The surface this binder covers belongs to a MarR family DNA-binding transcriptional regulator from Actinomycetes. It takes in a helix that runs into a proline- and glycine-containing loop, a hydrophobic patch on another helix, and a proline-rich stretch near the C-terminus. The binder is a nanobody (VHH) that meets this surface with its three CDR loops and part of its framework. All structures and effects on binding described here are computed predictions, not measurements.

Target sequence: MVDVDPLTSEEQAVWRPLTRIITVLPRALDDQFVNDTGVSMTDYTVLVSLSEAPGGWLRLTDLAKVTALSLSRISRVVDGLVKRGLVGKSRCPSDRRAANATLTELGHRKLVAAYPGHLARVRAYLFDHLTPGEVAAAGPILARLAAALEPPEPNGAERMAPVPPEPTEESTKASTKAES

Starting nanobody: EVQLVESGGGVVQPGRSLRLSCAASGFTLRLFNMHWVRQAPGKGLEWIGNIAFAGKTNYNPSLKSLVTISRDDSTNTLYLQMNSLRAEDTAIYYCARRKLPGEDDDDFGSYLDYWGKGTLVTVSS

The predicted pose of the binder on its target:
């Protein structure tokens, strides 16, 4: 029906290991992570995404985009995290149809506690097997491929940079209390 | 007690670079989402960027190519590198700490709870 060129030997040498990594790596990261931390890799990814947002919160629709999960899946994950006190859920006052997920203090502490073990596994599975030159070469290639897989988004991550609030008297006082 | 002290401001010529420092005490800086904000004379606050717990940075799109945020965990210090300075970069520069989220705040309330006193940068010939 559709006649497409087969992959070359060199392209197959990339594609086959990539397919293996895509299949194996998520399971490898997740199997030990749940035992060590009490949260799944999906839970952890949500916590990381909220932590990386400038304000510590995201709309559920934006959280679905950055995690590459469906909105229904994100809603269920967030609800589970809310029951555990790791995430808060609220409505935006300016748009009552919108729901926000917010990283709680307990969620932040869970994330901080889990990070060293996660980092060690990422190093063990990937970066311990690569030279610095290979890492430097791979970064731009993978970024280009990842960008090509994202849907078009006219108001993407730049919307996540809110105008910061003005300093409060308490905040200003705490910073200036070193004055005699 | 939480303190943030900015330094490194001063008078600098247009086109030059400048690195600001923010010394943190009373908390471990790398465990918090830290921000840089500035206020030009007679203007409102302008958000510059932040560095999250794991090191991810976000920047105001209008400043993205001109600034870099970093930190040194061993000295508990946050940095702002500014390049190609222009007269409009004249401002008081503040570092600030993000409030740990966990309260039921339904809107965009204040999310920065501790601020430094600021350091003045003047860009002039």
């Amino acid at each position: 029906m559709v006649d497409v060129d087969p992959l070359t030997s060199e392209e197959q040498a990339v594609w086959r290991p990539l397919t293996r990594i895509i299949t194996v790596l998520p399971r490898a990261l997740d199997d030990q992570f749940v035992n060590d931390t009490g949260v799944s890799m999906t839970d952890y990814t949500v916590l990381v995404s909220l932590s990386e947002a400038p304000g510590g919160w995201l709309r559920l629709t934006d959280l679905a985009k950055v995690t590459a999960l469906s909105l229904s899946r994100i809603s269920r994950v967030v609800d589970g995290l809310v029951k555990r006190g790791l995430v808060g859920k609220s409505r935006c006052p300016s748009d009552r149809r919108a729901a926000n997920a917010t990283l709680t203090e307990l969620g932040h502490r869970k994330l901080v506690a889990a990070y060293p073990g996660h980092l060690a596994r990422v190093r063990a599975y990937l970066f311990d097997h690569l030279t610095p030159g290979e890492v430097a070469a791979a970064g731009p290639i993978l970024a280009r491929l990842a960008a090509a897989l994202e849907p078009p988004e006219p108001n993407g991550a730049e919307r996540m940079a809110p105008v910061p609030p003005e300093p409060t008297e308490e905040s200003t006082k705490a910073s200036t209390k070193a004055e005699s | 007690e939480v303190q943030l002290v900015e330094s490194g401001g001063g008078v600098v010529q247009p086109g030059r670079s400048l690195r600001l420092s923010c010394a943190a005490s009373g908390f471990t800086l790398r465990l918090f989402n830290m921000h840089w904000v500035r206020q030009a004379p007679g203007k409102g606050l302008e958000w510059i960027g932040n560095i999250a717990f794991a090191g991810k940075t976000n920047y105001n799109p209008s400043l993205k190519s001109l600034v870099t945020i970093s930190r040194d965990d061993s000295t508990n210090t946050l940095y702002l590198q500014m390049n190609s300075l222009r007269a409009e970069d004249t401002a008081i520069y503040y570092c600030a700490r993000r409030k740990l989220p966990g309260e039921d705040d339904d809107d965009f309330g204040s999310y920065l709870d501790y601020w430094g006193k600021g350091t003045l940068v003047t860009v002039s010939s």

Residues are numbered sequentially along each chain, without an antibody numbering scheme. Each trial is compared with the current lead, which at first is the starting nanobody.

## Trial 1: Position 56

With asparagine in place of Lys56 in CDR2, the modelled interaction gets weaker. In the current lead, the lysine lies against target Glu52. Asparagine is shorter and neutral, so it may give up both the reach and a favorable charge near that acid. The variant cannot be placed reliably on the target, and Lys56 stays.

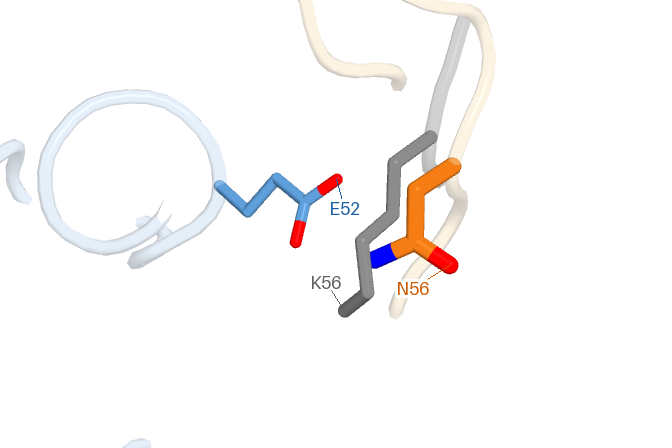
Asparagine (orange) in place of binder Lys56 (gray), with target Glu52 (blue). Each close-up shows one of several predicted models, with close polar atoms joined by dashes; only those that persist from model to model count as bonds in the text.

## Trial 2: Position 54

Tryptophan in place of Ala54 in CDR2 is expected to hurt badly. The alanine's methyl group rests on target Tyr115, part of the hydrophobic patch. No dependable binding geometry emerges for the variant, but a reasonable inference is that the large, rigid indole does not fit the space. Alanine is retained.

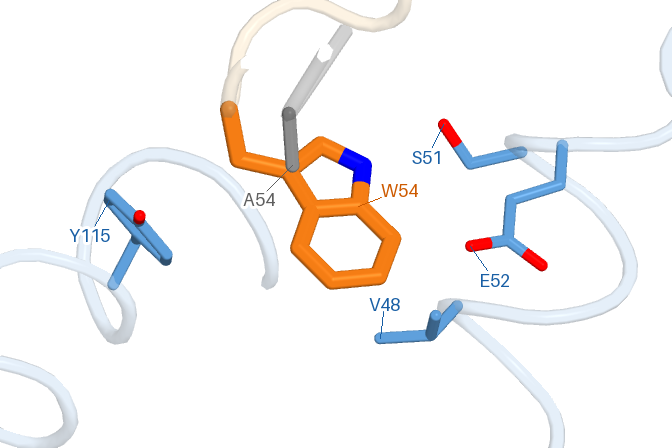
Tryptophan in place of binder Ala54, with target Val48, Ser51, Glu52 and Tyr115.

## Trial 3: Positions 53 and 58

Glutamate in place of Phe53 and lysine in place of Asn58, both in CDR2, give a design that is far inferior by the score. Binder Phe53 normally sits against target Leu111, Val112 and Tyr115. Binder Asn58 hydrogen-bonds to the backbone of target Glu52 and touches target Pro54.

Burying a carboxylate among hydrophobic side chains is costly, and lysine is unlikely to reproduce the geometry of a short amide. Either could account for the result, since the variant's contacts are uncertain. Neither substitution is kept.

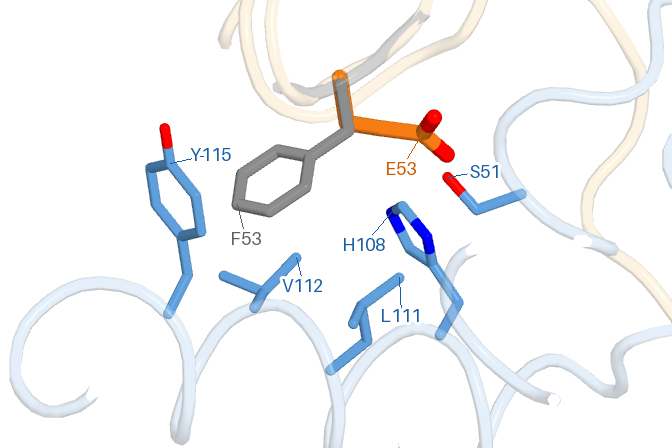
Glutamate in place of binder Phe53, overlaid on the earlier pose, with target His108, Leu111, Val112 and Tyr115.

## Trial 4: Positions 98 and 114

CDR3 receives histidine in place of Arg98 and serine in place of Tyr114, and the modelled interaction weakens. In the current lead, the arginine hydrogen-bonds to the backbone of target Ser51 and Ala53 and lies along target Gly55 and Gly56. The tyrosine touches target Ala174.

Both replacements are shorter and may fall short of these partners. Without a trustworthy model of the complex, the loss cannot be assigned to either one, and both are dropped.

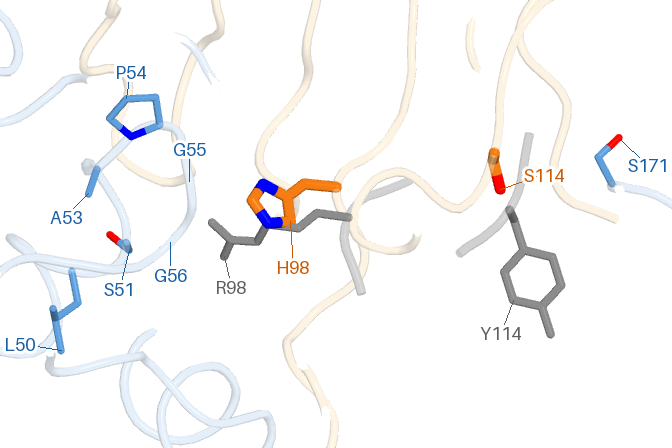
Histidine in place of binder Arg98 and serine in place of binder Tyr114, with target Ser51, Ala53, Pro54, Gly55, Gly56 and Ser171.

## Trial 5: Position 53

Tyrosine in place of Phe53, with no other change, is expected to hurt. The only chemical difference is a hydroxyl on the ring that faces target Leu111, Val112 and Tyr115. The variant's placement is unresolved, but the result suggests that this patch has little room for the hydroxyl or offers it no hydrogen-bond partner. Phenylalanine remains.

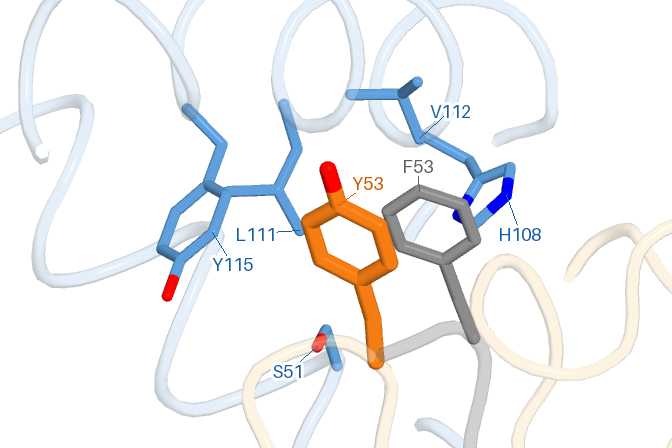
Tyrosine in place of binder Phe53, with target Ser51, His108, Leu111, Val112 and Tyr115.

## Trial 6: Positions 57 and 108

Isoleucine in place of Thr57 in CDR2, together with aspartate in place of Phe108 in CDR3, leaves the modelled interaction about the same. Binder position 57 has no consistent contact with the target before or after. Binder Phe108 leans on target Trp57, whereas the aspartate finds no regular partner.

The nanobody also shifts, bringing its framework residues Leu45 and Trp115 onto target Pro164 and taking its Leu112 off target Pro165. The new packing may offset what is lost. The current lead is unchanged.

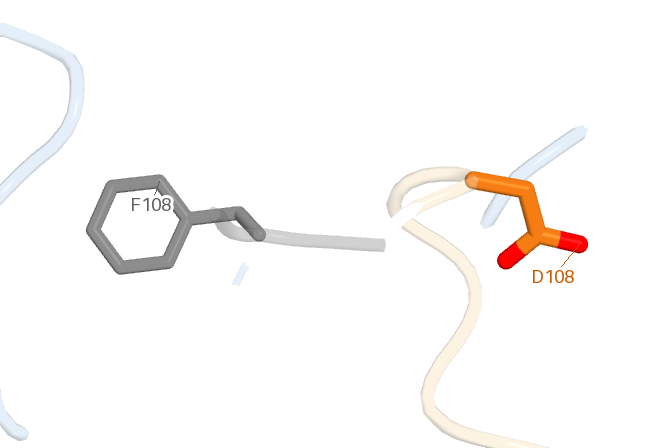
Aspartate in place of binder Phe108, with the old binder overlaid on the new pose and no target residue near enough to draw.

## Trial 7: Positions 35 and 108

A variant with leucine in place of His35 in CDR1 and leucine in place of Phe108 in CDR3 is inferior by the score. The histidine both presses against target Pro54 and hydrogen-bonds to its backbone, while the phenylalanine meets target Trp57.

A leucine side chain cannot form that hydrogen bond. Since trial 6 removes binder Phe108 at little net cost, His35 is the likelier source of the loss, although the substitutions are not separated and the new contacts are unknown. The variant is set aside.

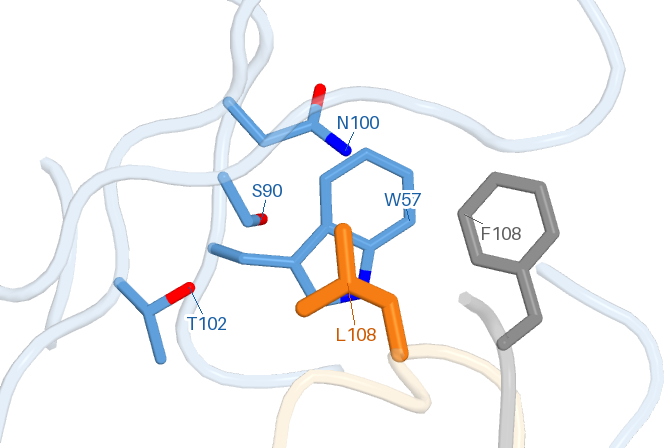
Leucine in place of binder Phe108, overlaid on the earlier pose, with target Trp57, Ser90, Asn100 and Thr102.

## Trial 8: Positions 53 and 107

Tryptophan in place of Phe53 in CDR2 and tyrosine in place of Asp107 in CDR3 make the modelled interaction weaker. The aspartate has no lasting target contact to lose, whereas the phenylalanine occupies the hydrophobic patch. An indole may be too large there, but the variant has no well-defined pose and the tyrosine could also contribute. Neither goes forward.

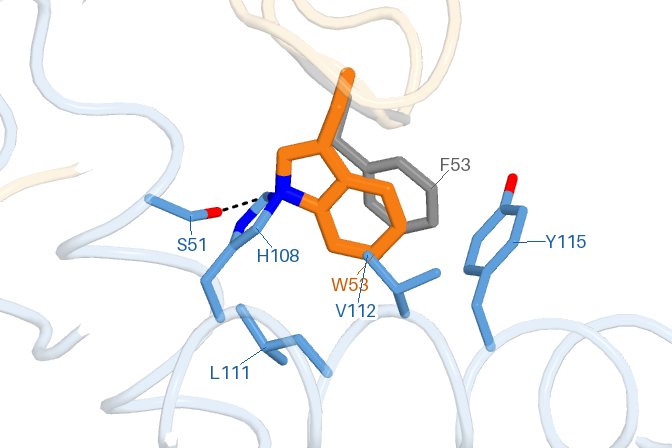
Tryptophan in place of binder Phe53, with target His108, Leu111, Val112 and Tyr115.

## Trial 9: Positions 53 and 111

Tyrosine in place of Phe53, now paired with aspartate in place of Tyr111 in CDR3, is expected to hurt severely. Binder Tyr111 lies against target Gly55 and Pro162, a flat contact that a small acid would struggle to replace.

The drop is larger than with binder Tyr53 alone in trial 5, which suggests that the aspartate adds a cost in this combination. The modelled complex is too uncertain to show how. The starting nanobody is still the current lead.

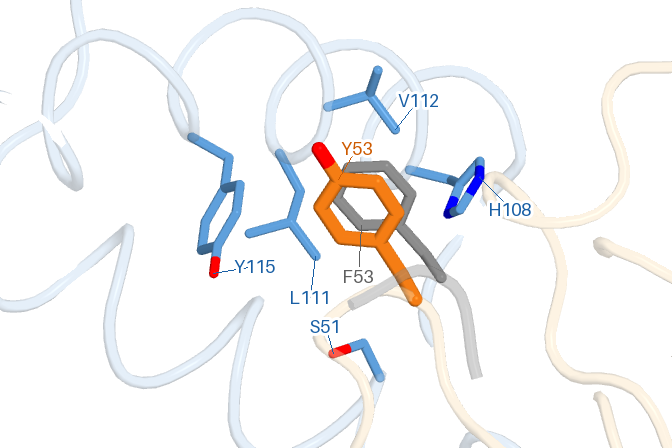
Tyrosine in place of binder Phe53, shown with target His108, Leu111, Val112 and Tyr115.

## Trial 10: Positions 102 and 111

With aspartate in place of Gly102 and aspartate in place of Tyr111, both in CDR3, the modelled interaction gets stronger. The glycine only grazes target Thr104, and its replacement sits near the like charge of target Glu105. Binder Asp111 gives up the tyrosine's contacts with target Gly55 and Pro162 and makes no steady ones of its own. These local contacts do not explain the gain.

The nanobody does move, however. Binder Asn33 switches its hydrogen bond from the backbone of target Ser51 to that of Pro54. Framework Trp47 trades target Ala161 for Ala157 and Met160, and binder Arg98 loses its bond to the backbone of target Ala53. This reseating may be the source of the benefit, though neither aspartate can be credited alone. Both enter the current lead.

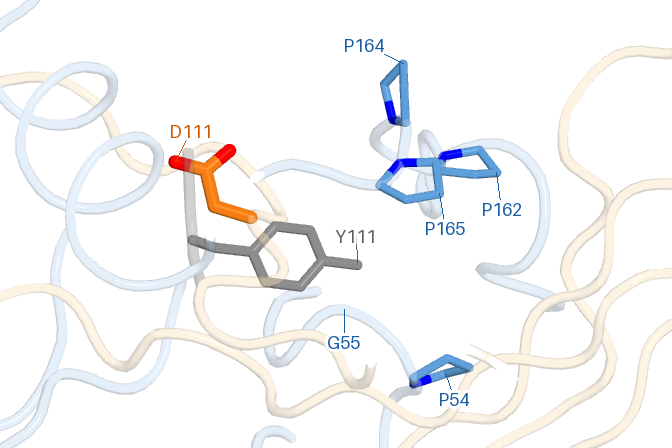
Aspartate in place of binder Tyr111, with target Pro54, Gly55, Pro162, Pro164 and Pro165.

## Trial 11: Position 103

Proline in place of Glu103 in CDR3 is inferior by the score. The glutamate touches target Gly85, while the proline meets target Thr104 in a shifted pose. Binder Phe108 gains target Ser90, binder Trp47 loses target Met160, and binder Asp102 moves away from target Glu105.

Separating those like charges is evidently not enough. Proline restricts the backbone and may force a less suitable shape on the loop, so Glu103 stays.

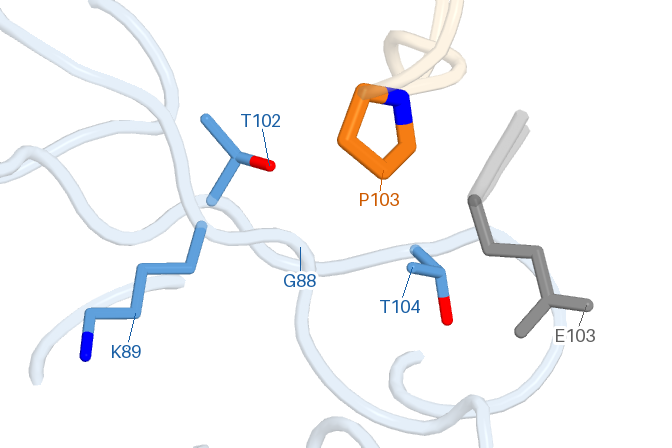
Proline in place of binder Glu103, with the old binder overlaid on the new pose, near target Gly88, Lys89, Thr102 and Thr104.

## Trial 12: Positions 52 and 102

Aspartate in place of Ala52 in CDR2 and proline in place of Asp102 in CDR3 make the modelled interaction much weaker. The alanine just brushes target Ser51 and Glu52, so an aspartate there could crowd the site and set one acid beside another. Proline removes the binder's charge near target Glu105 but may distort CDR3. With no reliable pose to distinguish these explanations, both remain possible, and the pair is discarded.

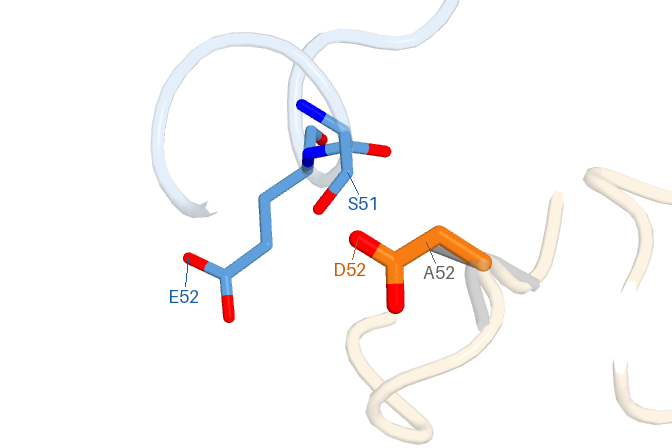
Aspartate in place of binder Ala52, overlaid on the earlier pose, with target Ser51 and Glu52.

## Trial 13: Position 98

Phenylalanine in place of Arg98 in CDR3 is expected to help. In the current lead, the arginine hydrogen-bonds to the backbone of target Pro54 and rests on target Gly55. The phenylalanine keeps only the glycine contact. As the pose adjusts, binder Leu100 reaches target Thr104, binder Trp47 leaves target Ala157, and binder Asp102 is no longer close to target Glu105.

Glycine leaves its backbone exposed to a flat ring, and such packing, along with the adjustment, may outweigh the lost hydrogen bond. The histidine of trial 4 is smaller and more polar, and it comes with another substitution in an earlier design. Phe98 joins the current lead.

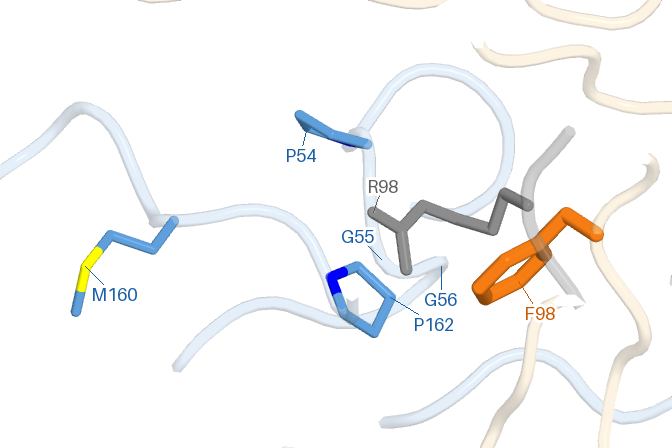
Phenylalanine in place of binder Arg98, with target Pro54, Gly55, Gly56, Met160 and Pro162.

## Trial 14: Positions 50 and 103

Arginine in place of Asn50 in CDR2, with serine in place of Glu103 in CDR3, is far inferior by the score. The asparagine sits against target Pro54. The arginine instead lies along target Glu52 and hydrogen-bonds to the backbone of target Ser51 and Glu52. The serine keeps the glutamate's contact with target Gly85 but loses the one it now has with Thr104.

The pose shifts as well. Binder Asn33 and His35 lose their hydrogen bonds to the backbone of target Pro54, and binder Asn58 loses its bond to the backbone of target Glu52. The long arginine plausibly makes its own bonds at the expense of this network, though the serine may share the blame. Neither is adopted.

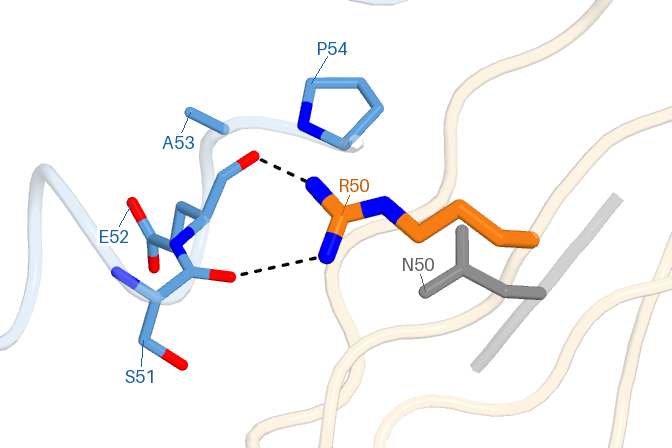
Arginine in place of binder Asn50, with target Ser51, Glu52, Ala53 and Pro54.

## Trial 15: Positions 54 and 112

With isoleucine in place of Ala54 in CDR2 and phenylalanine in place of Leu112 in CDR3, the modelled interaction strengthens. The isoleucine keeps the alanine's contact with target Tyr115 and extends to target Val48. The phenylalanine, like the leucine before it, rests on target Pro164.

Isoleucine may fill a space too tight for the tryptophan of trial 2, and aromatic rings often stack well on proline. Their separate contributions are unknown, and both are carried forward.

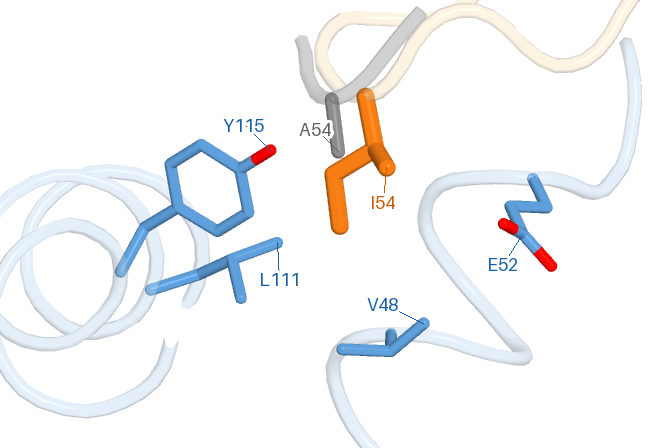
Isoleucine in place of binder Ala54, with target Val48, Glu52, Leu111 and Tyr115.

## The resulting design

The design from trial 15 is the best overall, far superior to the start by the score, and its interface is predicted with confidence. It differs from the starting nanobody in carrying Ile54, Phe98, Asp102, Asp111 and Phe112.

Final nanobody: EVQLVESGGGVVQPGRSLRLSCAASGFTLRLFNMHWVRQAPGKGLEWIGNIAFIGKTNYNPSLKSLVTISRDDSTNTLYLQMNSLRAEDTAIYYCARFKLPDEDDDDFGSDFDYWGKGTLVTVSS

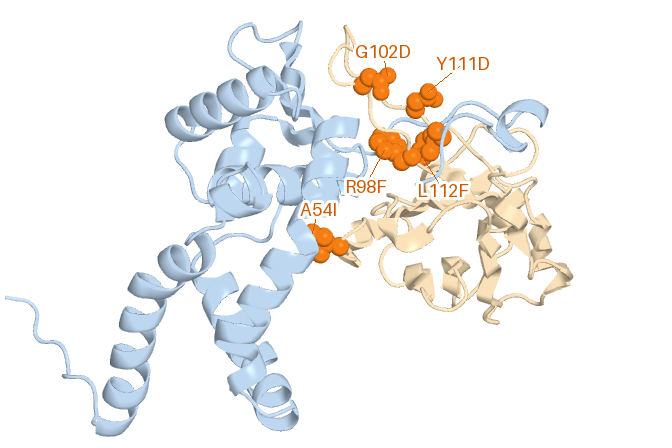
The final complex, with the target in pale blue, the binder in pale orange and the side chains that differ from the start as orange spheres.

## What this target wants

Around target Glu52 and Pro54, the predictions favor compact polar side chains. Binder Asn33, His35 and Asn58 hydrogen-bond to the target backbone, and binder Asn50 and Trp47 enclose the proline. Nearby, the models prefer binder Lys56 beside target Glu52 and binder Phe98 over target Gly55.

On the hydrophobic patch, they favor phenylalanine at binder position 53, against target His108, Leu111, Val112 and Tyr115. They also favor a medium-sized aliphatic side chain at binder position 54 together with an aromatic one at 112, which meets target Pro164. Binder Leu100, Pro101, Glu103 and Phe108 cover the surface around target Thr104, while framework Leu45 and Trp115 lie along the proline-rich stretch. The binder's aspartates at 102 and 111 are favored only as a pair, with no direct contact to explain why.

The predictions argue against a hydroxyl at binder position 53, tryptophan at 54, asparagine at 56 and proline at 103. On the less certain evidence of paired substitutions, they also disfavor charge or extra bulk at binder position 53, an acid at 52, and replacements at 35, 50 or 58 that could disturb the hydrogen bonds to the target's backbone.